# A nanobody against a bacterial protein-tyrosine-phosphatase

A tyrosine, set in a loop between an aspartate and a lysine, is the only aromatic residue at this site on a protein-tyrosine-phosphatase from Gammaproteobacteria. The rest of the site is built from other loops and parts of helices. All structures and effects on binding described here were computed, and none has been tested by experiment.

Target sequence: MFNNILVVCIGNICRSPIGEEILKQALPAKNVTSAGLGALVDKPADENSVTVSANNNLDLTNHVARQITTKMIADNDLILVMEKGHIDAITKLAPAARGKTMLYGHWINKEIPDPYKQSLEAFEHVYGLIDKSAKEWIKRL

Starting nanobody: QVQLQESGGGLVQPGGSLRLSCAASGTILRLFTFGWYRQAPGKERELVASITGYGDTKYAESVEGRFTISRDNVKNTLYLQMNSLKPEDTAMYYCRDAVTESWGQGTQVTVSS

This is the structural model for those sequences.
């Protein structure tokens, strides 16, 4: 069973904080965290991510961006990434993680695009994809 | 495995410039955070500059305005352009991959007084 779940995007400010919080609230018995491939360490979640999440009753205001490490990869049972290229990147550094690294959007057969520096509408779209994906994961986790 | 190879160090007069290079293999510069660190004899390693996956840069206060970190994602090579060098910049310079926490072997920079 998957108890420790790591949600990963590039910066750990736009996508993975949303993905983390949705799963954390729905699955309180799981240990859900997030990190970035090349994180803006110590930065809060993007203001648009905070705004779109607040409009959906999710509070991201306590988020602090973290850099992914090989220890984090090893310590988690399931690693959920946003894009297929992110699977390749993690597998290149940690080949043993291939069997536990999947797209966050796996069950809806979609990648979750990066809204970084785009409009609030782009963040709303991304939120919708993350939420839809999380609902499928919740059924299975 | 991640392999990091620094080059470009040397002896330079105060006010001079050097460009350090770090050739990386087994990793992807455009996605992960990388940095330059330095260590003078008898001192701890300190962060000089870092660059994130989105290309955001940070600098130590002592080098801001004089040093520039950059990368060439095609060559998978990290750079540190060092201008207006001072004797206190004398140190062994290392590149580092933040994900694997790997270090290079270092390249010596000596700024003669």
């Amino acid at each position: 069973m998957f108890n420790n779940i790591l949600v990963v995007c590039i910066g750990n400010i736009c996508r993975s904080p949303i993905g983390e919080e949705i799963l954390k609230q729905a699955l309180p018995a799981k240990n859900v965290t997030s990190a970035g491939l090349g994180a803006l360490v110590d930065k809060p979640a993007d203001e648009n991510s905070v705004t779109v999440s607040a409009n959906n009753n999710l509070d991201l205001t306590n988020h602090v961006a973290r850099q992914i490490t090989t220890k984090m990869i090893a310590d988690n049972d399931l690693i959920l990434v946003m894009e297929k290229g992110h699977i390749d990147a993690i597998t290149k550094l940690a080949p043993a993680a291939r069997g536990k690294t999947m797209l966050y959007g796996h069950w809806i057969n979609k990648e979750i695009p990066d809204p970084y520096k785009q409009s609030l509408e782009a963040f709303e779209h991304v939120y919708g994809l993350i939420d839809k994906s999380a609902k499928e994961w919740i059924k299975r986790l | 495995q991640v392999q990091l190879q620094e080059s470009g160090g040397g002896l330079v007069q105060p006010g001079g410039s050097l460009r350090l290079s770090c050739a990386a293999s087994g990793t992807i510069l455009r996605l992960f955070t990388f940095g330059w660190y330095r260590q003078a004899p008898g001192k701890e390693r300190e962060l000089v500059a870092s660059i994130t996956g989105y290309g955001d840069t940070k600098y130590a206060e002592s080098v801001e305005g004089r040093f520039t970190i950059s990368r060439d994602n095609v060559k998978n090579t990290l750079y540190l352009q060092m201008n207006s060098l001072k004797p206190e910049d004398t140190a062994m310079y290392y590149c580092r991959d933040a994900v694997t926490e790997s270090w290079g072997q270092g390249t010596q920079v000596t700024v003669s007084s």

Residues are numbered sequentially along each chain, without an antibody numbering scheme. All mutations were in the nanobody. Each design was built from the best one so far, called the working design, and compared with it.

## CDR1 along the G38 loop

The first design combined R30G, L31I and T33L in CDR1. R30 had no lasting contact with the target, L31 made a backbone hydrogen bond with the target's G38, and T33 hydrogen-bonded to the target's Q67 and the backbone of A39. The combination was predicted to improve binding and became the working design.

G30 stayed clear of the target, while I31 kept the backbone bond and also packed against L37 and A89. L33 traded the threonine's hydrogen bonds for packing on G38 and Q67, and the nanobody's T52 gained contact with the target's L40. Better nonpolar packing may explain the gain, though no single mutation could be credited.

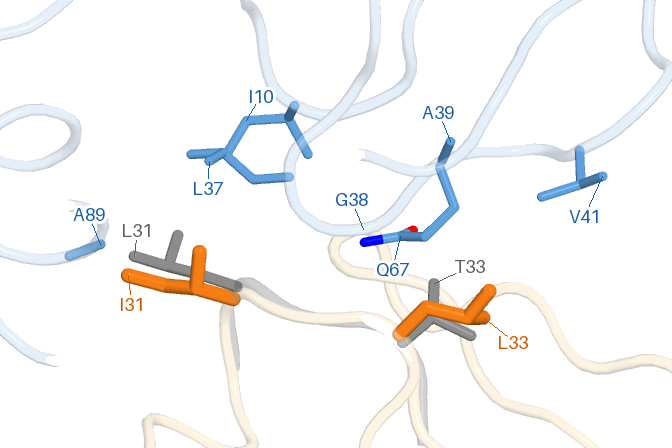
T33L and L31I near the target's L37, G38, Q67 and A89, with old side chains in gray, new ones in orange and target residues in blue. Only one of the repeated predictions is pictured each time, with dashes for its possible hydrogen bonds; the description keeps to bonds found in a majority of the models.

## CDR2 and the Y116 pocket

T52N, Y54S and V99I came next. T52 rested on the target's A39 and L40. Y54 lay among the target's I10, G11, L40, D114 and Y116, with a hydrogen bond to D114. In CDR3, V99 packed against the target's I68, T69 and L93 and made a backbone hydrogen bond with T70. This design was predicted to impair binding severely and had no reliable bound arrangement. Serine can neither fill a tyrosine's space nor match its reach, a plausible cause, although the other mutations may have contributed.

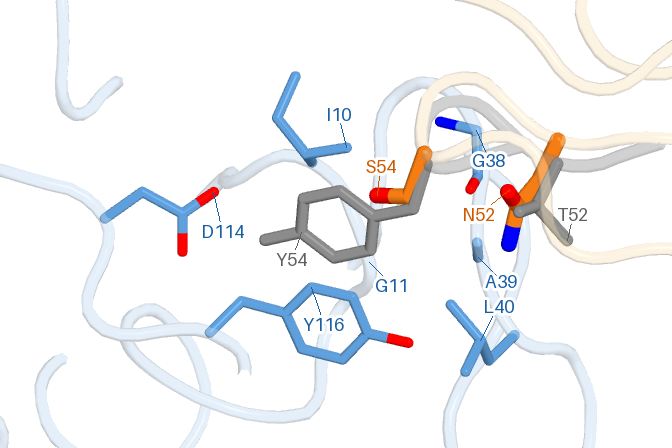
Y54S and T52N, laid onto the working design's pose, beside the target's A39, L40, D114 and Y116.

Another design joined T27Q, Y54F and A98K. T27 only grazed the target's K92 and L93, Y54 occupied the pocket by D114, and A98 lay against the target's Q67. The set was predicted to be very damaging, and its position on the target was uncertain. Phenylalanine keeps the ring but lacks the hydroxyl that can bond to D114. A long, charged lysine replacing a small alanine could equally have been responsible.

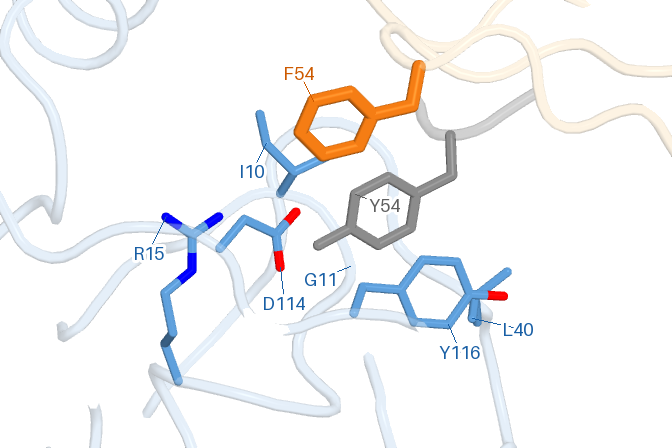
Y54F among the target's I10, G11, R15, L40, D114 and Y116.

Y54L was then tried with F32M and L33Y. Alongside the pocket contacts of Y54, these positions supplied the packing of F32 on the target's L37, A89 and L93, and of L33 on G38 and Q67. The prediction was that they would be highly harmful, with no dependable model of the complex. Two aromatic rings were removed and another introduced, so the cause could not be singled out. Each replacement of Y54 had accompanied a large predicted loss, but always with other mutations.

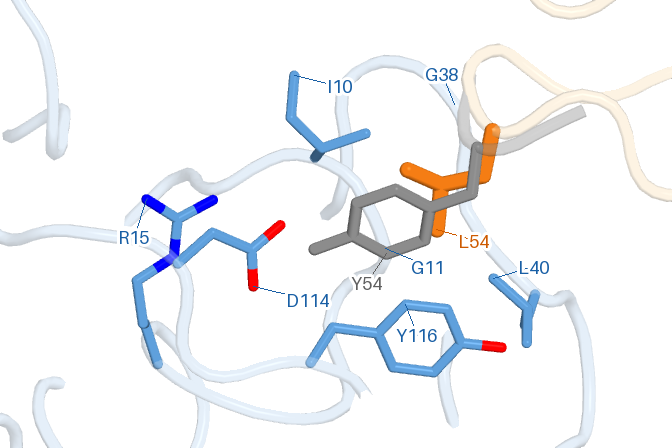
Y54L with the target's I10, G11, L40, D114 and Y116 around it.

## CDR3 and the T70–L93 patch

I28V, F32L and V99I changed the nonpolar side chains around the target's A89–L93 stretch. I28 touched A89 and K92, F32 covered L37, A89 and L93, and V99 sat against I68, T69 and L93. Together the mutations were predicted to impair binding greatly, and no convincing complex emerged. Each keeps a hydrophobic side chain but alters its size, which suggests that shape mattered here as well as hydrophobicity.

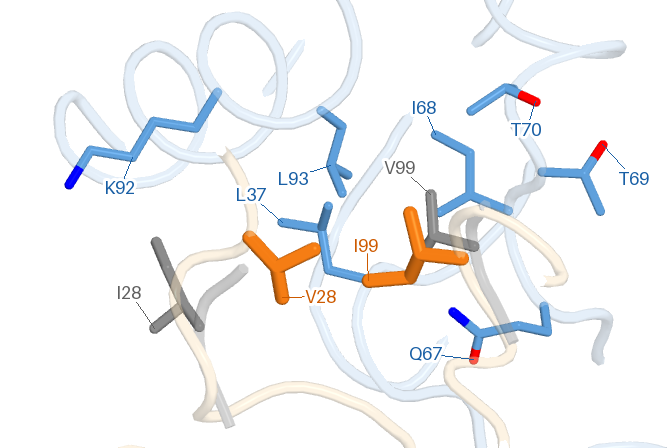
V99I and I28V near the target's I68, T69, T70, K92 and L93.

V99Y, made alone, replaced the valine that packed on the target's I68, T69 and L93 and bonded to the backbone of T70. It was predicted to be severely damaging, leaving the binding mode unresolved. A tyrosine was probably too large for the space and may have pushed the two backbones apart. A tight fit would also be consistent with both V99I designs.

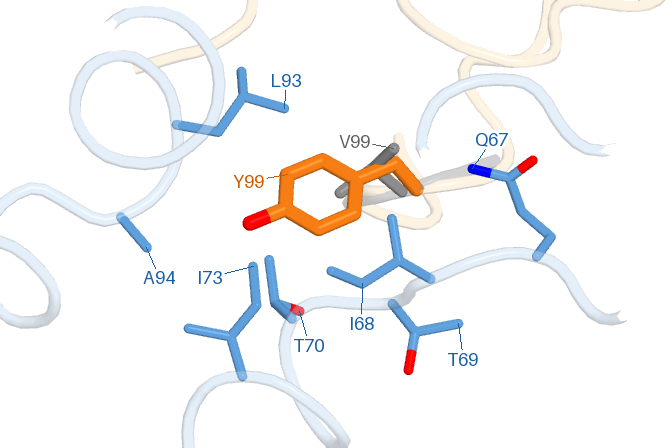
V99Y, superimposed on the working design's pose, with the target's I68, T69, T70 and L93.

One position along, T100N replaced a threonine resting on the target's T70 and L93. This too was predicted to be very harmful, and the nanobody could not be placed with confidence. Asparagine lacks threonine's methyl group and branching, so it may have packed less well or changed the shape of CDR3.

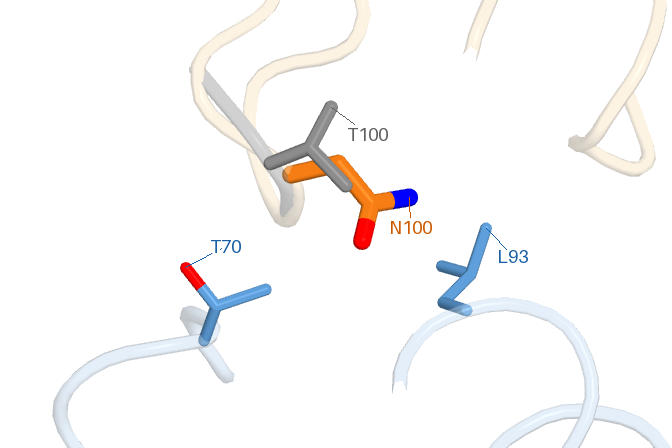
T100N, laid onto the working design's pose, next to the target's T70 and L93.

## Side chains flanking G38

L33V shortened the leucine that lay against the target's G38 and Q67. A large impairment of binding was predicted, with no trustworthy bound structure. Valine is also nonpolar, but it branches closer to the backbone and probably could not reach the same surface.

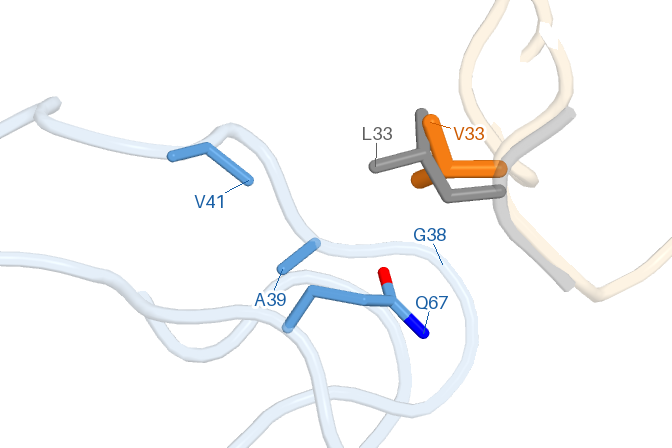
L33V beside the target's G38, A39, V41 and Q67.

L33T exchanged the same leucine, with its G38 and Q67 contacts, for the starting residue. The reversion was predicted to be highly damaging and gave no settled complex. Threonine had made hydrogen bonds in the starting nanobody, yet it did not substitute for leucine once G30 and I31 were present. As with valine, a short, branched side chain seemed a poor match in this background.

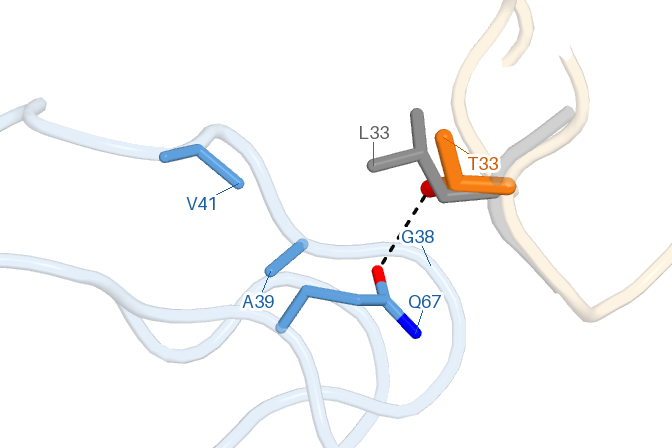
L33T beside the target's G38, A39, V41 and Q67.

In CDR2, G53F added a ring to a glycine whose backbone hydrogen-bonded with that of the target's G38. The mutation was predicted to impair binding badly, and the modeled placement was unreliable. Glycine lets backbones approach closely and allows unusual turns, and phenylalanine probably interfered with one or both.

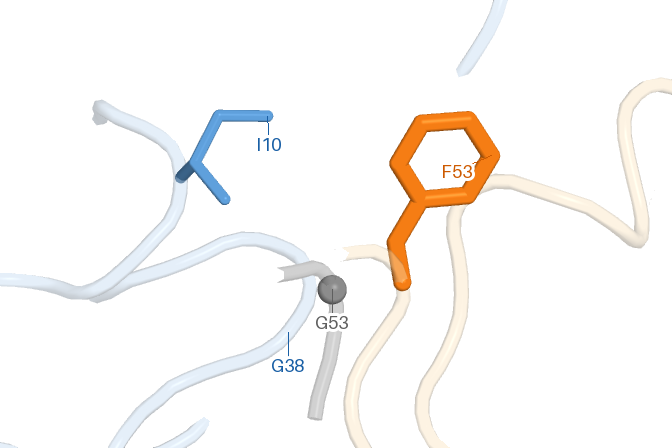
G53F, superimposed on the working design's pose, near the target's I10 and G38.

## The edges at K92 and K117

I28D put an acidic residue in place of the isoleucine touching the target's A89 and K92. It was predicted to be advantageous and was carried into the working design.

D28 made no persistent target contact. Elsewhere the nanobody's I31 gained packing on the target's I10, and T100 lost its contact with L93. These shifts did not clearly explain the gain. A negative charge near K92 may have helped from a distance, but no salt bridge appeared.

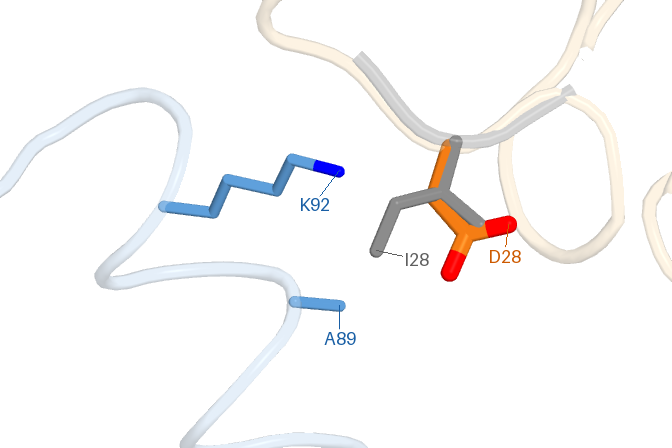
I28D near the target's A89 and K92.

L29V and D56E were tried as a pair. L29 had no regular contact with the target, and D56 hydrogen-bonded to the target's Y116. The pair was predicted to be helpful, so both mutations were kept.

V29 also stayed off the target. E56 retained the bond to Y116 and added a salt bridge with K117, presumably because glutamate reaches one carbon further than aspartate. That was the most visible explanation, although an effect of V29 on the shape of CDR1 could not be excluded.

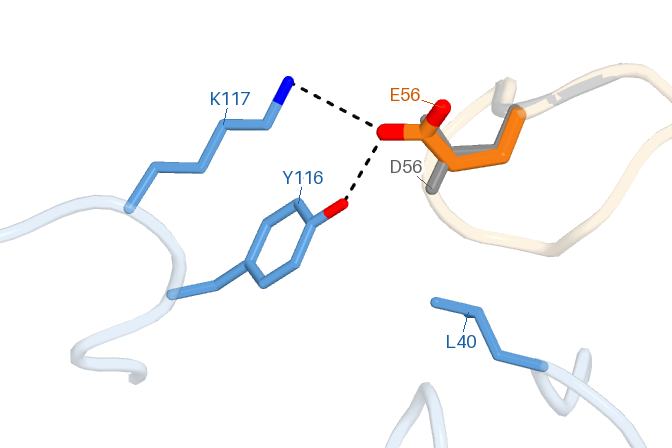
D56E with the target's L40, Y116 and K117.

## From Q67 to the A89 helix

A further design brought together L33R, T52E and A98W. L33 packed on the target's G38 and Q67, T52 on A39 and L40, and A98 on Q67. These mutations were predicted to impair binding and were dropped.

R33 lay against V41 and Q67, but E52 only brushed G38, A39 and L40, and W98 made little contact with Q67, I68 and T69. The nanobody also lost the packing of Y54 on G11 and of T100 on T70, along with the E56 salt bridge to K117. The larger side chains seemed to have loosened the fit across the interface.

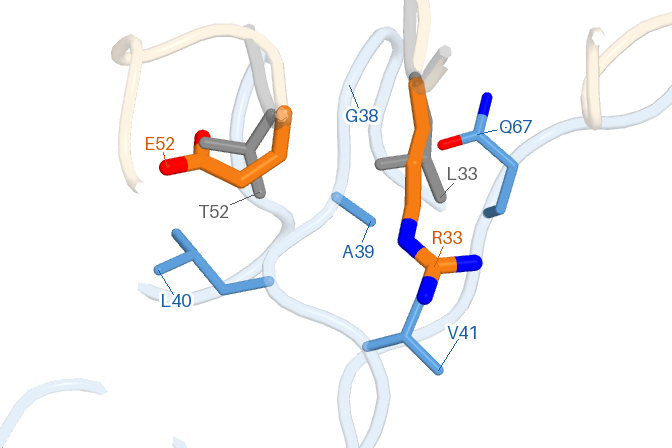
L33R and T52E beside the target's G38, A39, L40, V41 and Q67.

F32Y added a hydroxyl to the ring that covered the target's L37, A89 and L93. Binding was predicted to improve, and this became the working design.

Y32 still packed on L37 and L93 and now hydrogen-bonded to the backbone of A89. The nanobody's E101 gained contact with the target's T69, while T100 lost contact with T70. The tyrosine probably helped by adding a polar anchor while preserving most of the ring's packing.

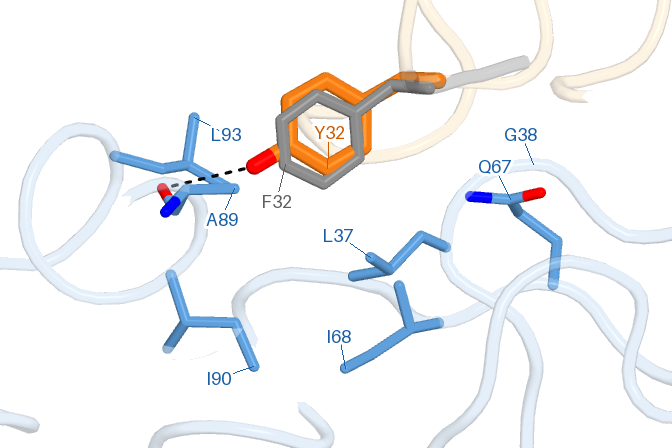
F32Y among the target's L37, A89, I90 and L93.

G26V, Y32M and E56K were then combined. G26 made only slight contact with the target's L93, Y32 packed on L37 and L93 and bonded to A89, and E56 engaged Y116 and K117. The design was predicted to be severely harmful and yielded no credible complex. Methionine removed both ring and hydroxyl, and lysine put a positive charge where a negative one had paired with K117. Either could explain the loss, as could stiffening the loop at position 26.

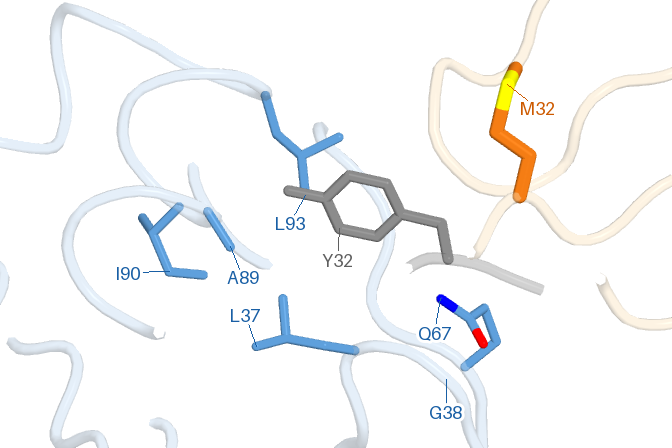
Y32M among the target's L37, A89, I90 and L93.

## The whole interface

The best design overall carried I28D, L29V, R30G, L31I, F32Y, T33L and D56E. It was predicted to bind far better than the starting nanobody, and its interface was modeled with confidence.

Final nanobody: QVQLQESGGGLVQPGGSLRLSCAASGTDVGIYLFGWYRQAPGKERELVASITGYGETKYAESVEGRFTISRDNVKNTLYLQMNSLKPEDTAMYYCRDAVTESWGQGTQVTVSS

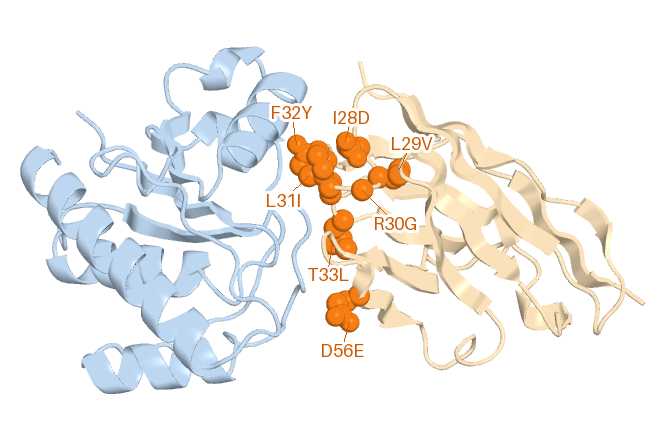
The final complex, with the target in pale blue, the nanobody in pale orange and the side chains that differ from the start as orange spheres.

The predictions favored a nanobody that lay close to the target's backbone, with I31 and G53 hydrogen-bonded to G38 and V99 to T70. In CDR1 they favored tyrosine at 32, packing on the target's L37 and L93 and bonding to A89, and leucine at 33 against Q67. Aspartate was preferred to isoleucine at 28, despite making no steady contact. In CDR2 the favored design kept Y54 in the pocket by the target's D114 and Y116 and used E56 to reach K117, although neither position was varied alone. Compact residues at 52 and 98 completed the fit.

The clearest changes to avoid, each predicted to be very damaging by itself, were a large ring at 53 or 99, valine or threonine for L33, and asparagine for T100. With less certainty, the predictions also argued against removing the ring at 32, replacing Y54, putting a positive charge at 56, or enlarging the side chains at 52 and 98.